# Side-chain swaps in a minibinder against a MarR family regulator

The target was a MarR family DNA-binding transcriptional regulator from Selenomonadaceae.

Target sequence: MTMRIDDTLGYLICRTARKVHRHIEKIFSPYGLTVEQWVAMKILAEKPDVSQKELAMQMKKDPNTVKAIVDRLIKKDYVKREQNPVDRRAFLLQLTAAGRLLVDKLATADEQENRQLERELGEADTANMKKMLVQIEEMIRE

Starting binder sequence: SRFRRYLRAERYIEEAGARGEISSEEKEELLDFLPYAFFPDASFVELFAKDPAAGVEELRRRLRAAQ

Predicted starting complex, target first:
Amino acid sequence: MTMRIDDTLGYLICRTARKVHRHIEKIFSPYGLTVEQWVAMKILAEKPDVSQKELAMQMKKDPNTVKAIVDRLIKKDYVKREQNPVDRRAFLLQLTAAGRLLVDKLATADEQENRQLERELGEADTANMKKMLVQIEEMIRE
Amino acid sequence: SRFRRYLRAERYIEEAGARGEISSEEKEELLDFLPYAFFPDASFVELFAKDPAAGVEELRRRLRAAQ
């Protein structure tokens, strides 16, 4: 008997991830931000003065993709490059004042949406879900 | 595995959108549709694995037919 698509774990995980992504995107889209741009800004708020290479490693994305994300954030005046005072051939990334204000404004809403998802699942089920998702990532690691 | 191939297809589309090769809106539409097209169809999985650009074109074609 052929398994129905709705019964396969892989399809359900991927479909659900898209729905969660779209739900969270509603927080940032009024400000012209993609989820990826938000993630980059949040990392820069937590870890100031990182290189673009370090940001790419944190985002788990290739350097060219991260460069494109950073370039768009620079165009929006949310991120700036500063020459590394220790290594003048390198640049460090920083939030601008406008970028910092935007992160501060949106961080509470982002956290609140995450807490609502966790509340609806319940504490025990949330912990189990996180553990199982980590286990799945380890099983399929390239 | 089909799941690993899905993740590679997803990454390809995400990176194309981030680089501006497709619009952000089209990227999101293609990604929303990808699970529906990908998991039930082994020949599409193979197409995308061999030629991601052709995979995107076929995904685009299927998305428009489903609308």

All structures were predicted computationally, and all outcomes were calculated from their binding interfaces rather than measured.

## F3Y

Variant F3Y had far lower predicted affinity than the starting design, the initial template. In binder helix 1, Phe3 had packed against target Cys14 and Ile140. The tyrosine candidate could not be placed reliably, so its contacts were unknown, but a polar hydroxyl may fit poorly on this nonpolar patch. The swap was discarded.

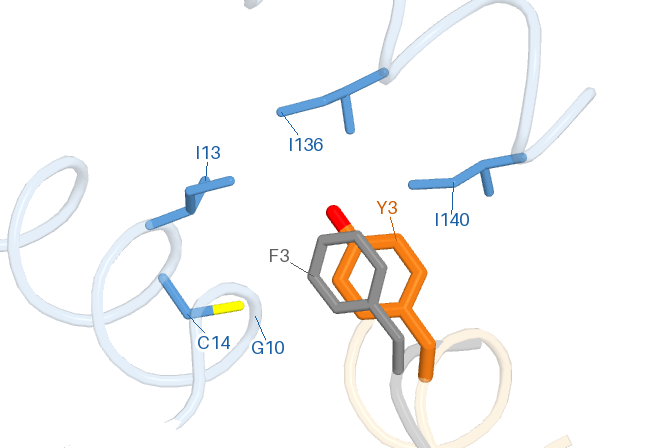
F3Y near target Cys14 and Ile140, with the old side chain gray, the new one orange and target residues blue. Here and below, any dashes link polar atoms that lie close in one sampled model; a bond that most other predictions lack is treated as absent in the text.

## A18N/P35N

A18N/P35N seemed to diminish predicted affinity sharply. Binder Ala18 had rested against target Ile69, and Pro35, in binder helix 2, against target Tyr11 and Cys14. No dependable binding arrangement emerged. Both swaps put polar amides at nonpolar contacts, so either could have been responsible, and neither was kept.

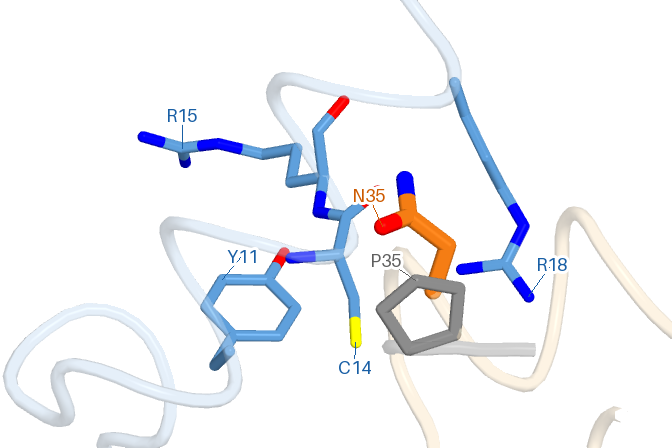
P35N beside target Tyr11, Cys14, Arg15 and Arg18.

## F3L/S24D

Adding F3L/S24D to the binder was predicted to make binding much tighter. Leu3 kept the contact with target Ile140 but gave up Cys14. In binder helix 2, Ser24 had only grazed target Thr34, whereas Asp24 formed a salt bridge with target Arg72. Binder Pro35 also gained packing against target Arg15. The new charge pair was a plausible source of improvement, although this candidate did not separate the swaps. It became the template.

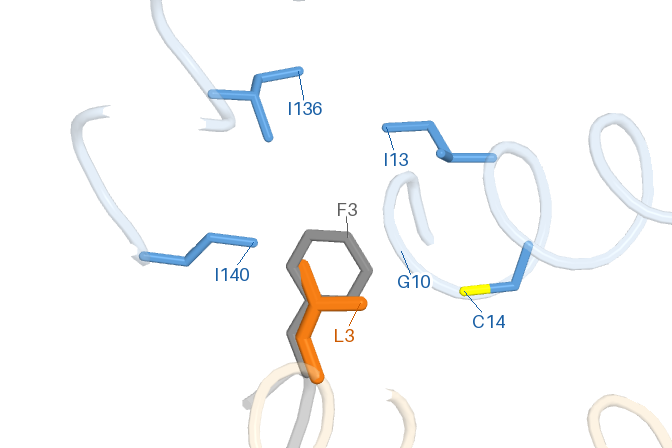
F3L among target Ile13, Cys14, Ile136 and Ile140.

## E28M/F39Y

The modelled complex bearing E28M/F39Y was far looser than with the template. Binder Glu28 had formed a salt bridge with target Arg18 and a hydrogen bond with His21. Methionine lost both, simply lying against target His21, Arg22 and Glu25. Binder Tyr39 covered the same target residues as Phe39 (Ile5, Gly10, Tyr11 and Cys14), while binder Pro40 lost contact with Ile5. The missing polar bonds, the added hydroxyl or both could have caused the decline. The template was retained.

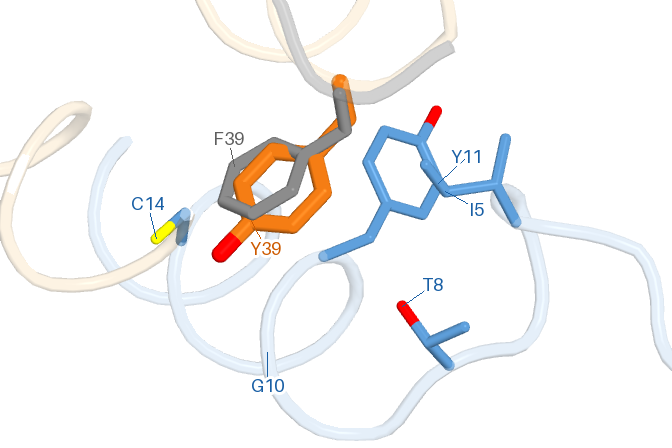
F39Y with target Ile5, Gly10, Tyr11 and Cys14.

## L3F/R8E

The L3F/R8E variant was predicted to engage the target less strongly than the template did. Phe3 regained target Cys14, and neither residue at binder position 8 made a stable contact. Binder Arg4 exchanged packing against target Ile140 for a salt bridge with Glu142, and binder Pro35 and Tyr36 lost contact with target Arg15. This was consistent with a preference for leucine at position 3, but the charge reversal could also have mattered. Both swaps were dropped.

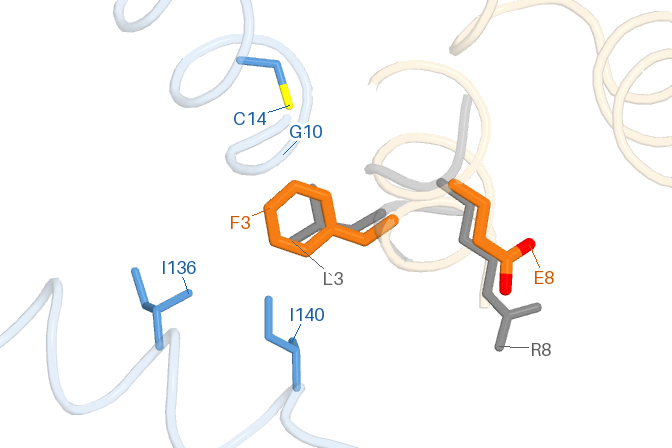
L3F/R8E with target Gly10, Cys14, Ile136 and Ile140.

## E28Q

Per the model, E28Q probably lowered affinity by a wide margin. Gln28 hydrogen-bonded to target Arg18 and Glu25 and still lay against Arg22, but the Arg18 salt bridge and His21 hydrogen bond disappeared. Because glutamine closely matches glutamate in size, the negative charge appeared to be worth more than any repulsion from nearby target Glu25 and Glu36. The template kept Glu28.

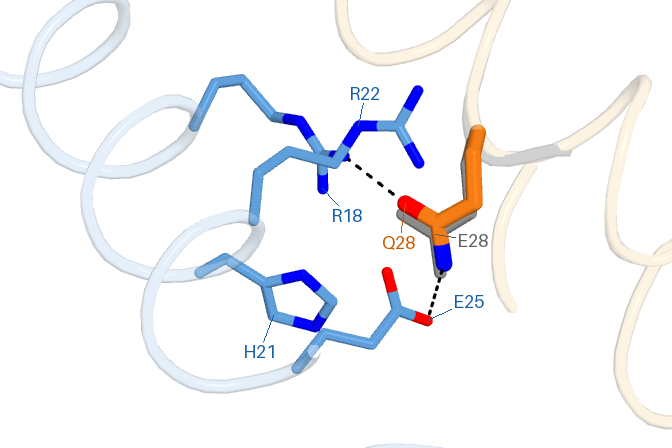
E28Q among target Arg18, His21, Arg22 and Glu25.

## D32E/F39H

Variant D32E/F39H had much lower computed affinity than the template. Binder Asp32 had formed salt bridges with target Arg18 and Arg22, and Phe39 had covered the patch around target Tyr11. The candidate's placement was too uncertain to assign contacts. A longer acid might misalign the salt bridges, and the more polar histidine might pack less well. Neither swap was adopted.

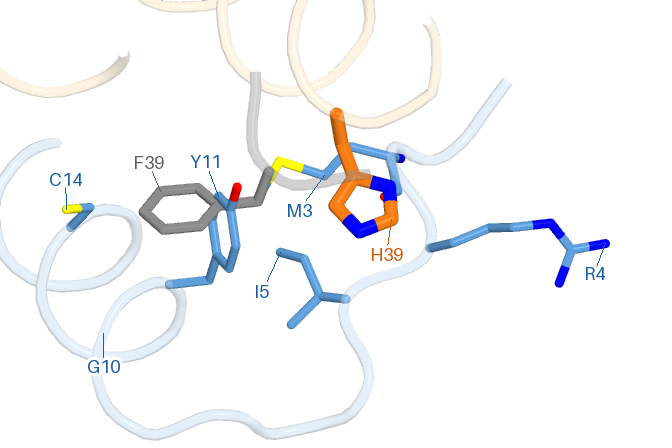
F39H near target Ile5, Gly10, Tyr11 and Cys14.

## L3E

L3E appeared to diminish modelled affinity greatly and was rejected. Leu3 had packed against target Ile140, and no trustworthy pose was found with glutamate. A carboxylate is costly to withdraw from water, which probably made it unsuitable for this hydrophobic site.

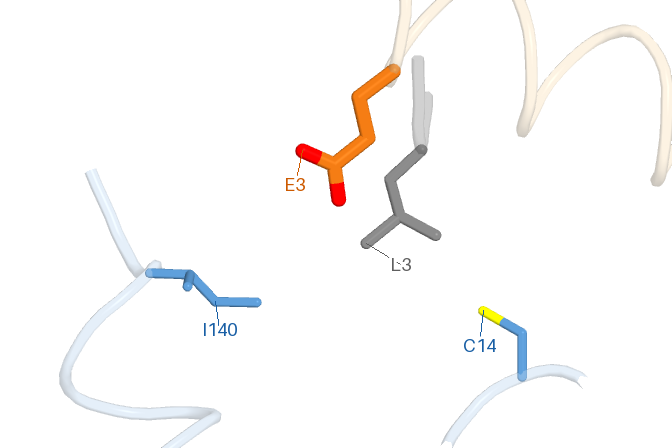
L3E beside target Cys14 and Ile140.

## F39T

Adding F39T to the binder was expected to make binding far weaker. Thr39 merely brushed target Ile5, whereas phenylalanine had also reached Gly10, Tyr11 and Cys14. Binder Leu3, Pro35 and Tyr36 lost packing against target Ile140, Cys14 and Tyr11, respectively. These wider losses suggested that the large ring helped seat both helices, and Phe39 stayed.

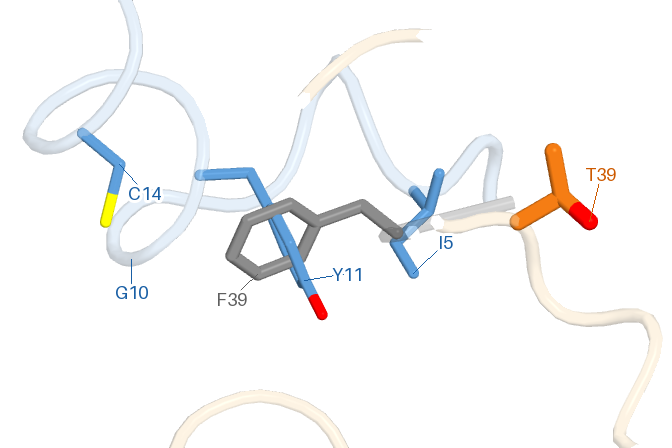
F39T with target Ile5, Gly10, Tyr11 and Cys14.

## E15R/Y36E

The predicted complex bearing E15R/Y36E was tighter than with the template. In binder helix 1, Glu15 had lain against target Thr65, and its arginine replacement formed a salt bridge with target Asp62. Binder Tyr36 had contacted target Tyr11 and Arg15, but glutamate only skimmed Tyr11.

Elsewhere, binder Leu7 gained packing with target Ile140, binder Arg8 a salt bridge with target Glu142, and binder Glu28 a backbone hydrogen bond with target Arg18. Binder Ala18 and Arg19 lost, respectively, packing with target Ile69 and a hydrogen bond to target Thr65. The new charge pairing may have helped outweigh these losses, although neither swap was tested alone. Both entered the template.

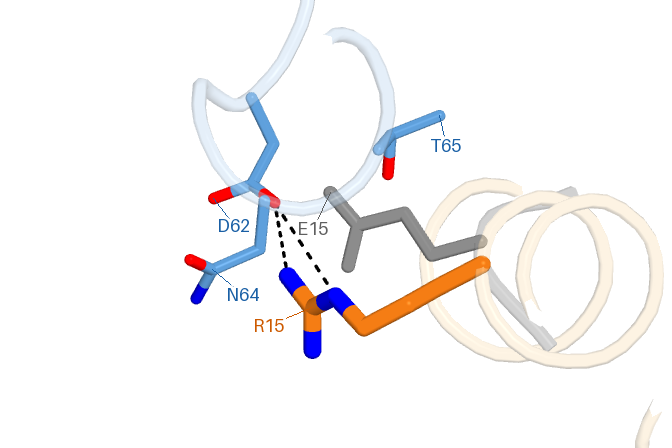
E15R near target Asp62, Asn64 and Thr65.

## R11K/E28Y

In the prediction, the R11K/E28Y variant engaged the target far less strongly than the template did. Binder Arg11 had formed a salt bridge with target Glu142, which the shorter lysine did not maintain. Tyr28 contacted target Glu25 and hydrogen-bonded to the backbone of target Val35, abandoning Arg18, His21 and Arg22. New contacts, including a salt bridge from binder Glu10 to target Arg18, apparently failed to compensate. Each swap removed a charge pair, so either could have contributed, and the template stood.

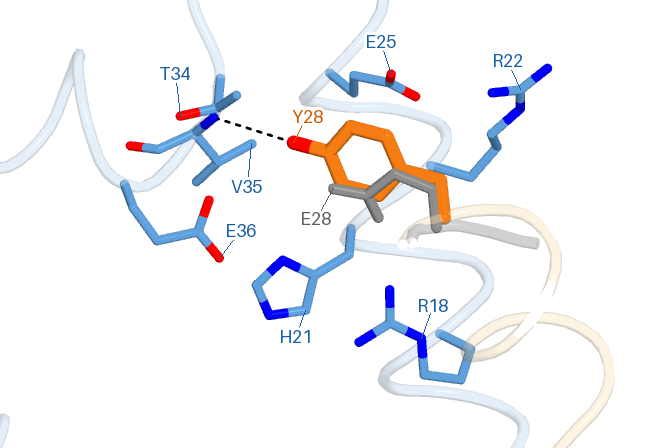
E28Y among target Arg18, His21, Arg22, Glu25 and Val35.

## D24S

According to the model, D24S probably lowered affinity. Restoring serine removed the salt bridge with target Arg72 and left only marginal contact with Thr34. Binder Lys27 also lost its salt bridge with target Glu36, and binder Glu28 its packing against target His21 and Arg22. This single reversion indicated that Asp24 contributed in its own right, and the aspartate was kept.

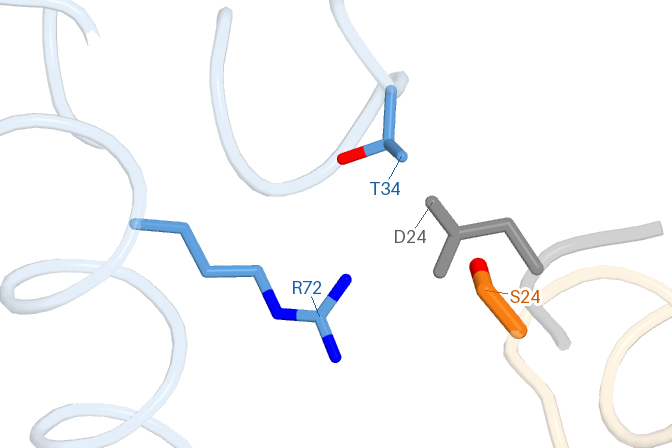
D24S beside target Thr34 and Arg72.

## P35W/A42T

Variant P35W/A42T showed far lower predicted affinity than the template. Trp35 retained target Tyr11 but contacted target Arg15 in place of Cys14, and binder Phe39 lost contact with target Gly10. Position 42, in binder helix 3, had no consistent target contact before or after. The bulky indole may have disturbed the close fit that proline allowed, although an indirect effect of Thr42 remained possible. The candidate was set aside.

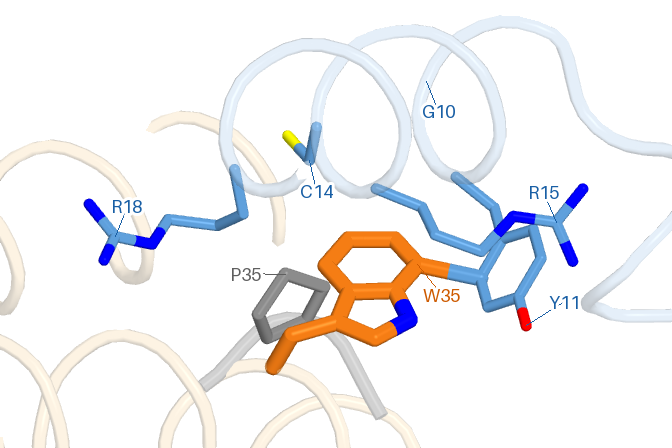
P35W with target Gly10, Tyr11, Cys14 and Arg15.

## A49P

A49P seemed to enhance computed affinity. Neither alanine nor proline at this helix 3 position made lasting contact with the target, so direct contacts did not explain the gain. Binder Glu36 gained packing and a hydrogen bond with target Tyr11, and binder Arg4 hydrogen-bonded to the backbone of target Arg141, while binder Arg8 lost its salt bridge with target Glu142. Proline may have subtly altered how the binder sat. The swap was carried forward.

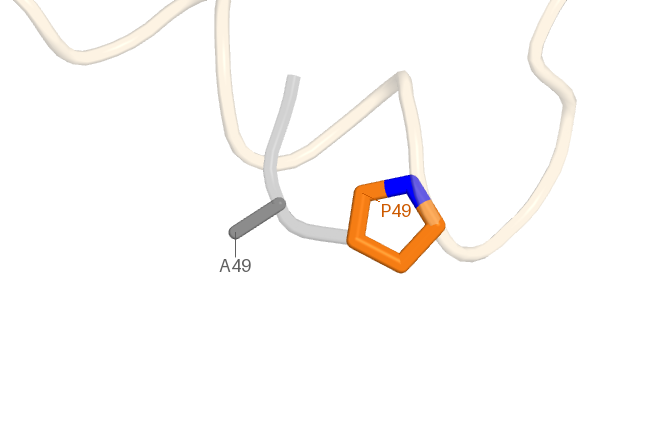
A49P, with the old binder overlaid on the new pose and no target residue close enough to draw.

## E29Q/V45A

Adding E29Q/V45A to the binder was predicted to make binding weaker. Binder position 29 only grazed target Arg22 with either side chain, and position 45, in helix 3, held no steady contact. The contacts offered no explanation, and the template was unchanged.

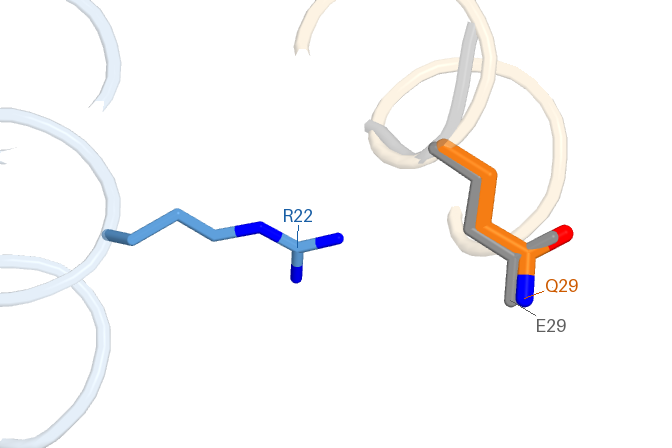
The E29Q swap of E29Q/V45A near target Arg22.

## E29Q

The modelled complex bearing E29Q alone was about as tight as with the template, which was retained. Like glutamate, Gln29 scarcely reached target Arg22. This pointed to V45A, alone or in combination, as the cause of the preceding loss, perhaps through poorer packing within the binder.

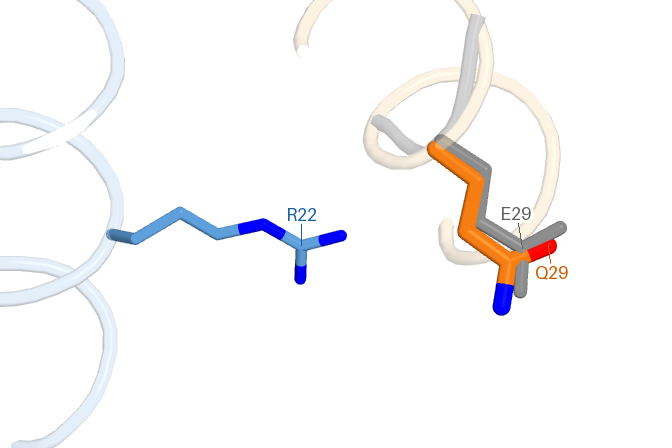
E29Q alone near target Arg22.

## Final design and target preferences

The best design carried F3L/E15R/S24D/Y36E/A49P. Its interface was modelled with confidence, and it was predicted to bind far more strongly than the starting design.

Final binder sequence: SRLRRYLRAERYIERAGARGEISDEEKEELLDFLPEAFFPDASFVELFPKDPAAGVEELRRRLRAAQ

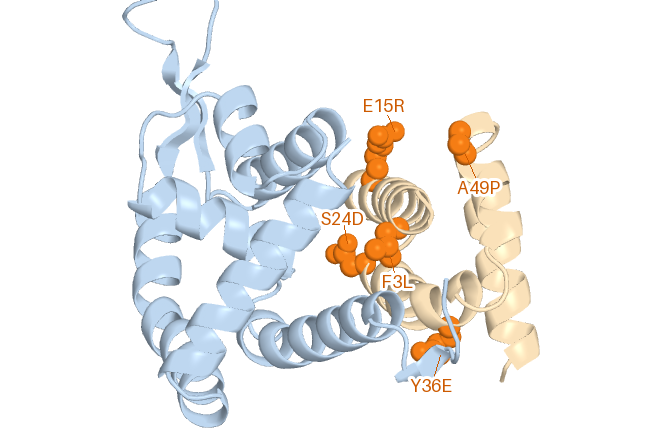
The final complex, with the target pale blue, the binder pale orange and side chains that differ from the start as orange spheres.

The predictions favored closely fitted nonpolar side chains on the target surface formed by Ile5, Gly10, Tyr11, Cys14 and Ile140: leucine at binder position 3, compact proline at 35 and phenylalanine at 39. They also favored complementary charges, with binder Asp24 facing target Arg72, binder Glu28 and Asp32 facing target Arg18 and Arg22, and binder Arg11 and Arg15 facing target Glu142 and Asp62, respectively. Away from the interface, binder Pro49 was beneficial and Val45 appeared worth keeping.

Single swaps argued against tyrosine or glutamate at binder position 3, a small polar residue at 39, and loss of the negative charge at 24 or 28. The preferences at 11, 15, 32 and 35, like that for leucine over phenylalanine at 3, rested on paired swaps and were less certain.